User: The target is a bacterial toxin.

Target sequence: MSKKYFLTRKAAIDFENIIKYTLEEWGLNQVSIYQNQLKNRLNAIVTFPDLGRKHPKLTTDIYYVSEGKHYIFYRQCDDGIEILRFLHHQMDIIKHISDEL

Starting nanobody: QVQLQESGGGLVQPGGSLTLSCAASGYSISDYKVGWFRQAPGKENEGVAAIRVRDGRTTYADSVKGRFTISRDNAKDTVYLRMNSLKPEDTAIYYCASFNPDPDSEDDRDYWGQGTQVTVSS

Predicted complex (target, then binder):
Amino acid sequence: MSKKYFLTRKAAIDFENIIKYTLEEWGLNQVSIYQNQLKNRLNAIVTFPDLGRKHPKLTTDIYYVSEGKHYIFYRQCDDGIEILRFLHHQMDIIKHISDEL
Amino acid sequence: QVQLQESGGGLVQPGGSLTLSCAASGYSISDYKVGWFRQAPGKENEGVAAIRVRDGRTTYADSVKGRFTISRDNAKDTVYLRMNSLKPEDTAIYYCASFNPDPDSEDDRDYWGQGTQVTVSS
């Protein structure tokens, strides 16, 4: 069985908010496209989790990648990766991720 | 304008070989990590091979070890996937992507190609 990804409670809320915003601004077709893009990036990260970038002001075990207008923050676990947050590129990363450190 | 473009896909017989290219334009990939990924119909995207372009360190999925070789040509900003001993289960759309590992870089985006089809016909 392949390794998998898991969303924290905050990451799940982040994902839901992205979907709601995308629906309101761009419509159902764009929701389908962007949701699939985000899920594909999560599956890709699971295979090679060290492809992500580390943030210089976060702990050494937090990595991130980008898709569209969002960063996807994660850490590696024994059984896969834990998705910590989906944050828009314009957000203050340190302010919004500090609860996960 | 920043872009990754895959090429080299096609139809091949089982046991045959193909080489895929992933060419960067609008930026240099020499300090990036590059990965090849694939998605077969009805399956999830999976990683195939990855290379840290600066020093050439490689990683492979177990399903392709010994058959596939990832390599780089930094002068051409291009990464290659040489695929030997191809099997029908290797049939998929293959994508390349680049990842900037530098935490201090202003260019913190990941870039993905549009994909190239590989079909291994039994």

The structures and binding effects discussed here are computed estimates that only experiments could confirm.

In the first round, is binding gained or reduced with Lys33Asn + Arg109Leu, numbering sequentially along each chain? Binder Lys33 hydrogen-bonds to the target's Asp50 backbone and rests against Leu51, while Arg109 grazes target Arg53, Ser66 and His89.

Reply: Gained, by prediction, so this becomes the current lead. Asn33 hydrogen-bonds to the target's Leu51 backbone, and Leu109 remains peripheral. Shedding positive charge near target Arg53 may help, but neither mutation is tested alone.

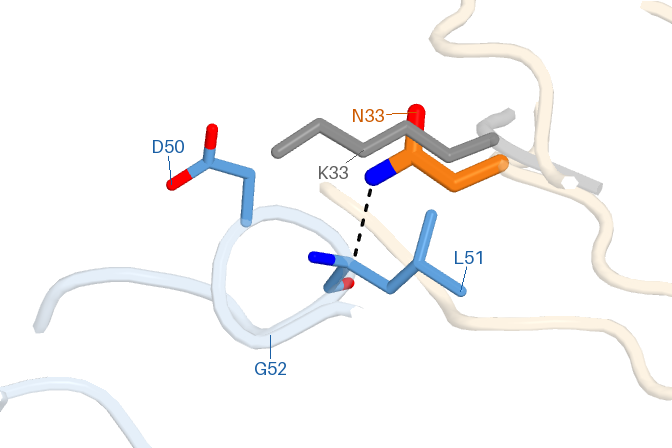
Lys33Asn beside target Asp50, Leu51 and Gly52, with the old side chain gray, the new orange and the target blue. Throughout, dashed lines are the polar contacts of just the one model drawn; only those that persist from model to model count as bonds in the text.

User: Does Phe99Asn + Pro103Trp leave binding intact? In CDR3, Phe99 lies against target Leu51 and Val65, and Pro103 against Lys54, Pro56 and Tyr64.

Reply: No, it is predicted to impair binding severely, and no reliable complex emerges. Asparagine probably covers the hydrophobic patch poorly, and tryptophan may crowd the target.

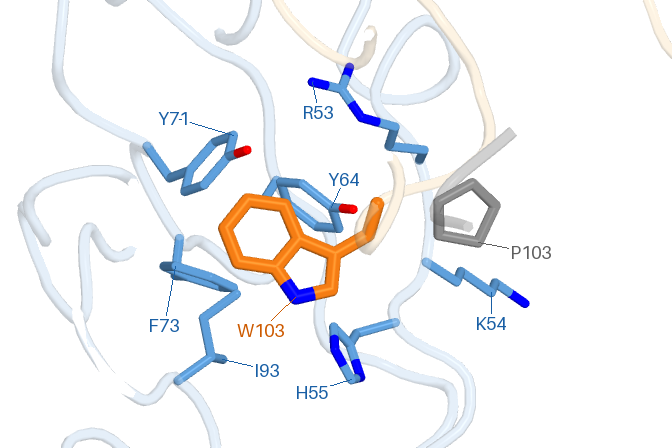
Pro103Trp, overlaid on the lead's pose, near target Lys54 and Tyr64.

User: Imagine the current lead with only Ala50Phe + Arg52Lys. In CDR2, Ala50 sits against target Phe48 and Leu51, and Arg52 brushes Asp50 and Leu51. How would affinity compare?

Reply: Predicted affinity is far lower, with no dependable pose. Alanine's snug spot may lack room for a ring, though the lysine could contribute.

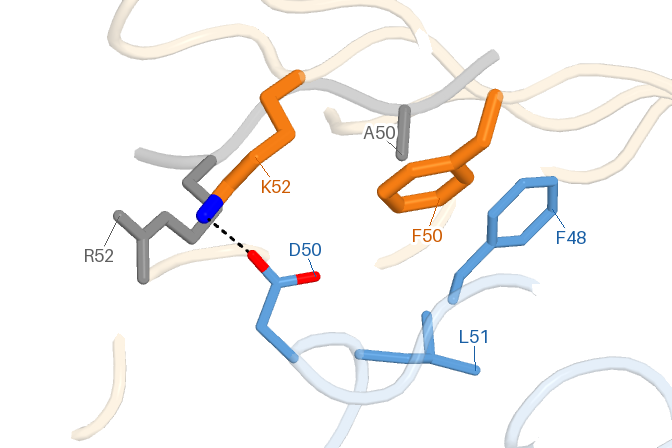
Ala50Phe + Arg52Lys near target Phe48, Asp50 and Leu51.

User: Is Ala50Pro + Asp104Asn + Asp110Asn + Tyr111Phe worth it? Ala50 meets target Phe48 and Leu51, Asp104 skims Pro56, and Tyr111 skims Arg41. Asp110 salt-bridges to target Arg53, touches Val65 and shares backbone hydrogen bonds with Ser66.

Reply: Probably not; binding is predicted to fall sharply, and the placement becomes uncertain. Neutralizing the salt bridge is one suspect, and proline distorting the binder's strand is another.

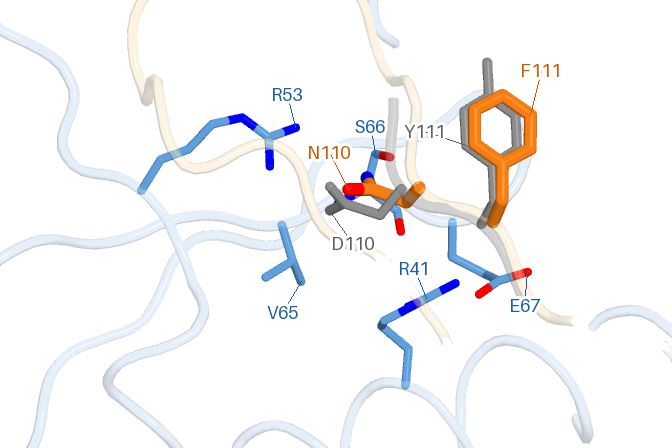
Asp110Asn + Tyr111Phe, overlaid on the lead's pose, near target Arg41, Arg53 and Ser66.

User: Is binding gained or reduced with Asp110Tyr alone, replacing that partner of target Arg53, Val65 and Ser66?

Reply: Greatly reduced in the prediction, with no trustworthy pose. This isolates position 110, which seems to need a short acidic side chain beside the target's arginine.

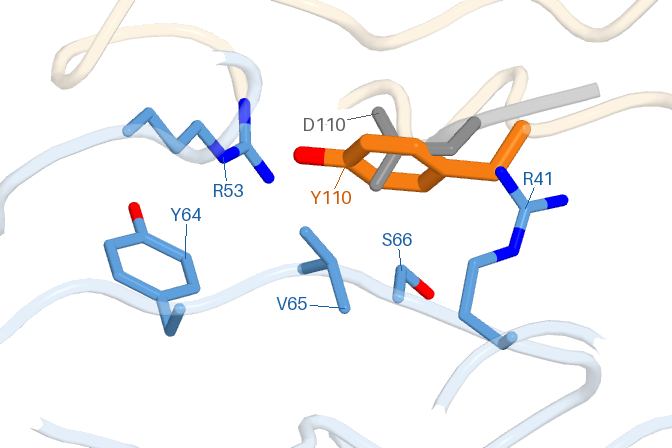
Asp110Tyr near target Arg53, Val65 and Ser66.

User: Does binding survive Phe99Leu + Asn100Arg + Pro103Leu + Asp110Glu? Phe99 covers target Leu51 and Val65, Pro103 meets Lys54, Pro56 and Tyr64, and both Asn100, through a backbone hydrogen bond, and Asp110 engage Arg53.

Reply: No, predicted binding drops steeply, without a convincing complex. Glutamate keeps the charge but may overreach, and Arg100 might repel target Arg53. The causes cannot be separated.

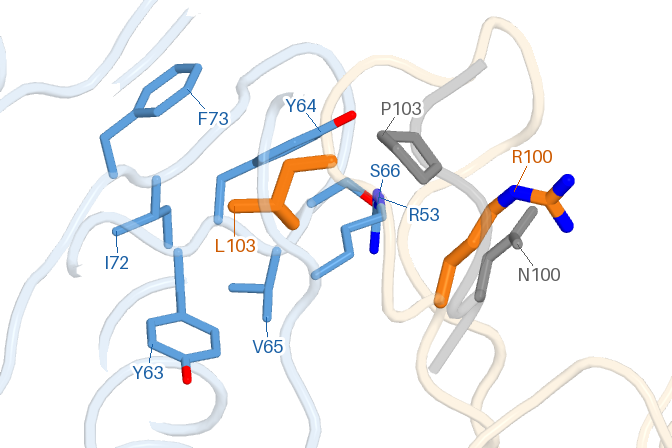
Pro103Leu + Asn100Arg, overlaid on the lead's pose, near target Arg53 and Tyr64.

User: Picture the current lead with Asp31Thr + Phe99Val. Asp31, in CDR1, has no lasting contact, while Phe99 spans target Leu51 and Val65. How does affinity compare?

Reply: It is predicted to be much lower. Thr31 stays clear of the target, and Val99 touches target Leu51, Gly52 and Arg53 but misses Val65. Binder Pro103 and Asp108 also lose contacts with target Tyr64. Valine is probably too short.

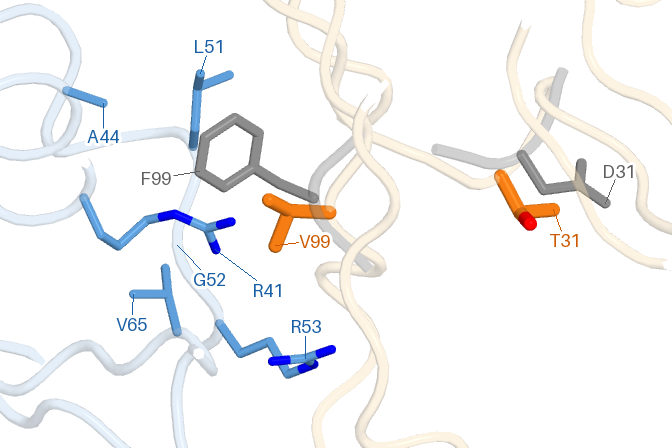
Phe99Val + Asp31Thr, with target Leu51, Gly52, Arg53 and Val65.

User: Is Ser28Thr + Asp31Asn + Asn33Arg + Leu109Pro worthwhile? The first two make no stable contact, Asn33 hydrogen-bonds to target Leu51, and Leu109 grazes Arg53 and Ser66.

Reply: Probably not; binding is expected to fall. Arg33 hydrogen-bonds to the backbone of target Asp50 and Gly52, but Pro109 loses touch, and binder Asp108 gives up hydrogen bonds to target Arg53 and Tyr64. Proline may be reshaping the loop.

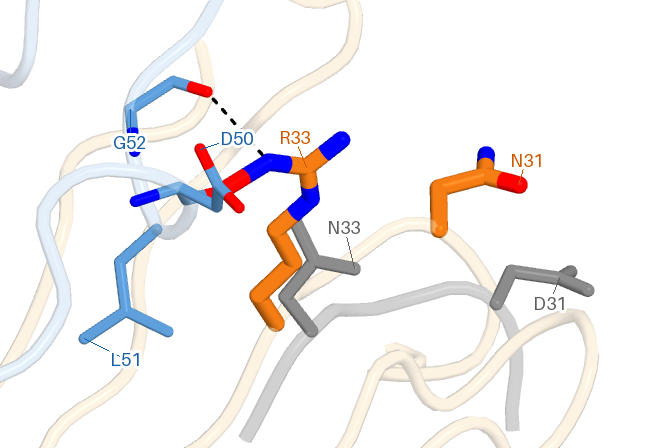
Asn33Arg + Asp31Asn, with target Asp50, Leu51 and Gly52.

User: Does Pro101Leu raise or lower binding? Pro101 only brushes target Arg53.

Reply: It lowers predicted binding drastically, leaving no reliable pose. So slight a contact hardly explains this; a bulky nonpolar group may fit badly against the nearby target backbone.

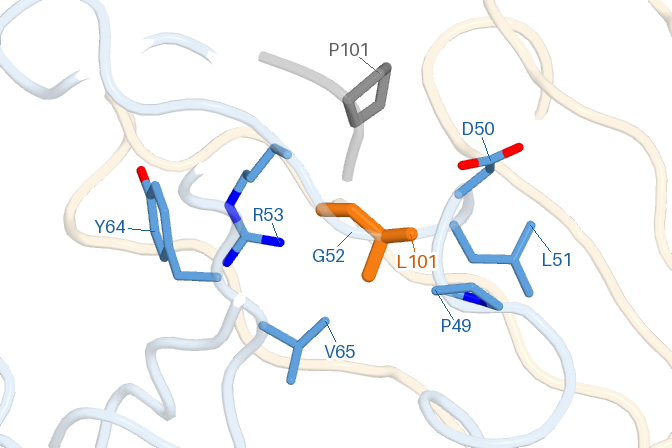
Pro101Leu, overlaid on the lead's pose, near target Leu51, Gly52 and Arg53.

User: Does Phe99Tyr + Asp108Glu preserve binding? Phe99 rests on target Leu51 and Val65. Asp108 hydrogen-bonds to target Tyr64 and Tyr71 and has a backbone hydrogen bond with Arg53.

Reply: No, the predicted loss is large and the pose unresolved. Both mutations look conservative, but an extra hydroxyl or methylene could upset a close fit.

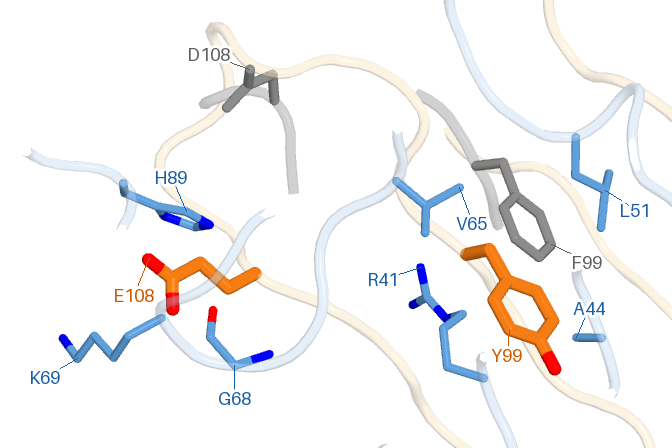
Phe99Tyr + Asp108Glu, with target Arg41, Leu51 and Val65.

User: Suppose the only difference is Arg52Tyr, where the arginine lightly touches target Asp50 and Leu51. How would affinity compare?

Reply: Higher by prediction, making this the current lead. Tyr52 lies against both residues and hydrogen-bonds to target Asp50. The ring probably gives a firmer surface than flexible arginine, outweighing contacts lost at binder Asn33 and Pro103.

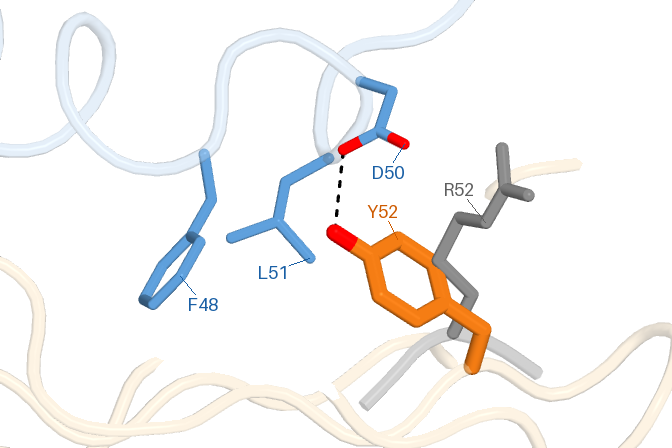
Arg52Tyr beside target Phe48, Asp50 and Leu51.

User: Is Asn33Ile + Tyr52Val + Pro103Ile + Asp108Trp worth trying? Asn33 touches target Leu51, Tyr52 covers Asp50 and Leu51, Pro103 skims Lys54 and Pro56, and Asp108 nestles among Arg53, Tyr64 and Tyr71.

Reply: Probably not; predicted binding plunges, with no credible complex. Losing the ring at 52 or forcing tryptophan into aspartate's niche could each be responsible.

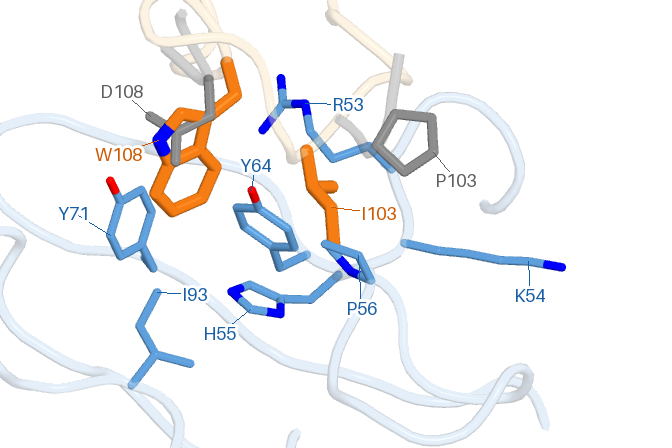
Asp108Trp + Pro103Ile, overlaid on the lead's pose, near target Arg53, Tyr64 and Tyr71.

User: Is binding gained or reduced with Thr59Ile + Asp108Thr? Thr59 leans on target Phe48, and Asp108 hydrogen-bonds to Arg53 and Tyr71.

Reply: Strongly reduced, the predictions say, with the placement uncertain. Threonine lacks the carboxylate that seems to suit target Tyr71, though Ile59 may share the blame.

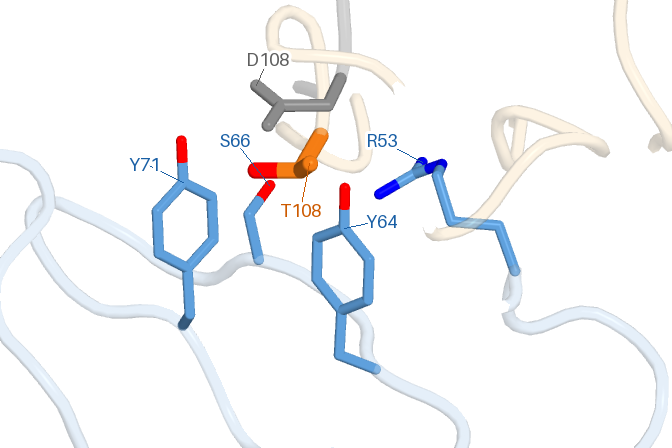
Asp108Thr, overlaid on the lead's pose, near target Arg53, Tyr64 and Tyr71.

User: Does Tyr52Phe + Phe99Ile + Asn100Trp + Asp108Leu leave binding intact? Tyr52 hydrogen-bonds to target Asp50, Phe99 covers Leu51 and Val65, and Asn100 and Asp108 both engage Arg53.

Reply: No, modelled binding is badly impaired, and no clear pose remains. Hydrophobic groups around target Arg53 are a plausible cause, but no mutation is isolated.

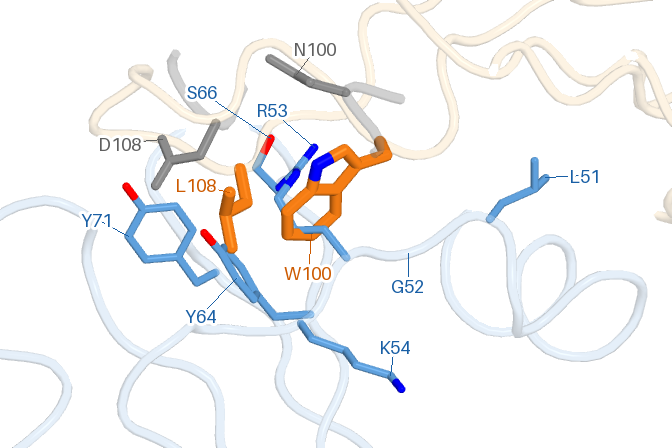
Asp108Leu + Asn100Trp, overlaid on the lead's pose, near target Arg53, Tyr64 and Tyr71.

User: Imagine just Pro101Phe, replacing the proline that grazes target Arg53. Where would affinity stand?

Reply: Far below the current lead's, by prediction, and without a dependable pose. As with leucine, nonpolar bulk seems unwelcome here.

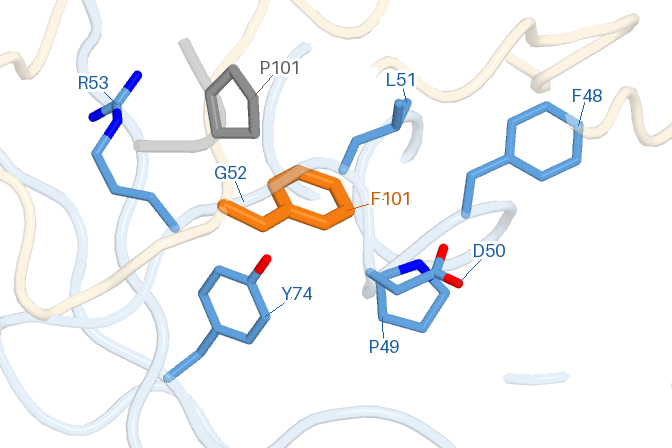
Pro101Phe, overlaid on the lead's pose, near target Leu51, Gly52 and Arg53.

User: Is Val34Phe + Asn100Asp + Pro101Gln + Ser105Glu worth it? Val34 and Ser105 have no lasting contacts, Asn100 has a backbone hydrogen bond with target Arg53, and Pro101 grazes it.

Reply: Probably, yes. A gain is predicted, and this becomes the current lead. Gln101 hydrogen-bonds to the backbone of target Leu51 and Gly52, which leucine and phenylalanine side chains cannot do, and lies against Arg53. Asp100 keeps the backbone bond, Phe34 brushes target Leu51, and Glu105 stays clear. Binder Tyr52 loses its hydrogen bond. Glutamine and added negative charge may both help, but the credit belongs to the set.

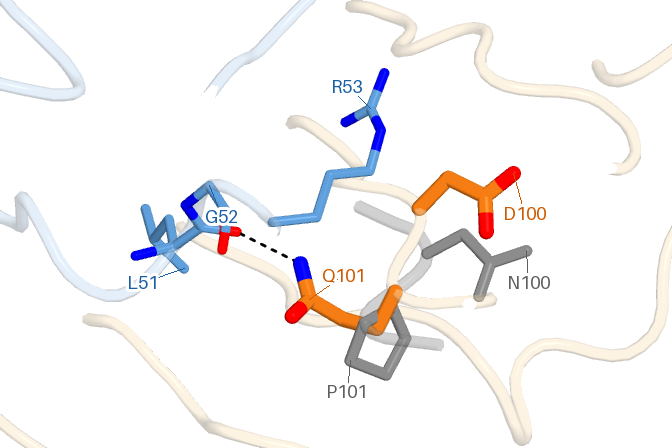
Pro101Gln + Asn100Asp beside target Leu51, Gly52 and Arg53.

User: Is binding gained or reduced with Phe99Ile? Phe99 now reaches target Arg41 as well as Leu51 and Val65.

Reply: Reduced, in the prediction. Ile99 touches target Leu51 and Gly52 but misses Arg41 and Val65, suggesting that the patch needs the ring's reach as well as its hydrophobicity.

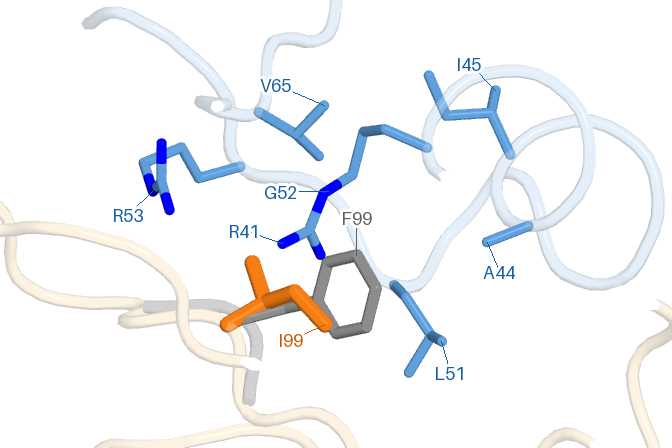
Phe99Ile among target Arg41, Leu51, Gly52 and Val65.

User: Does Asn33Asp leave binding intact? Asn33 rests on target Leu51 and hydrogen-bonds to the backbone of Asp50 and Leu51.

Reply: No, it impairs predicted binding. Asp33 still touches target Leu51 but loses the hydrogen bonds, probably because a carboxylate cannot donate to backbone carbonyls. Target Asp50 may also repel it.

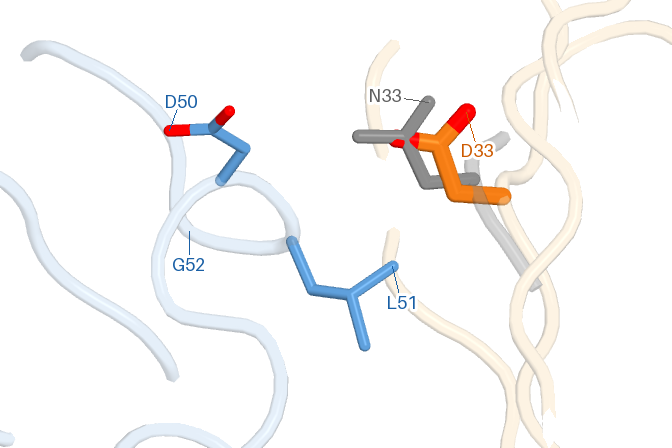
Asn33Asp beside target Asp50, Leu51 and Gly52.

User: Which design is best overall?

Reply: The current lead, predicted to bind far better than the start, carries Lys33Asn + Val34Phe + Arg52Tyr + Asn100Asp + Pro101Gln + Ser105Glu + Arg109Leu.

Its sequence: QVQLQESGGGLVQPGGSLTLSCAASGYSISDYNFGWFRQAPGKENEGVAAIYVRDGRTTYADSVKGRFTISRDNAKDTVYLRMNSLKPEDTAIYYCASFDQDPDEEDDLDYWGQGTQVTVSS

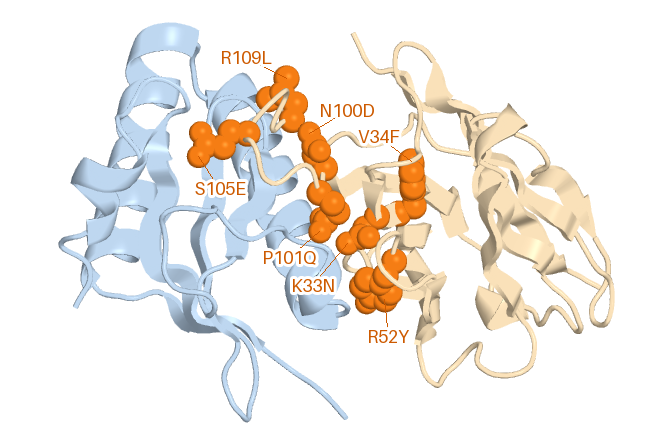
The final complex, target pale blue and binder pale orange, with mutated side chains as orange spheres.

User: What does this target want from a binder?

Reply: The predictions favor hydrophobic cover for target Leu51, from binder Phe99, Tyr52 and a small Ala50. They favor amides at binder 33 and 101, donating hydrogen bonds to the target backbone from Asp50 to Gly52. They also favor short acids: binder Asp110 pairs with target Arg53, and Asp108 fits against target Tyr64 and Tyr71. The framework contributes too, with binder Phe37 on target Ala44 and Phe48, and Trp112 on Asn40 and Arg41.

They argue against shrinking binder Phe99, placing an acid at 33, adding nonpolar bulk at 101, or replacing Asp110. Changes at binder 50, 103 and 108 also look risky, though these appear only alongside other mutations.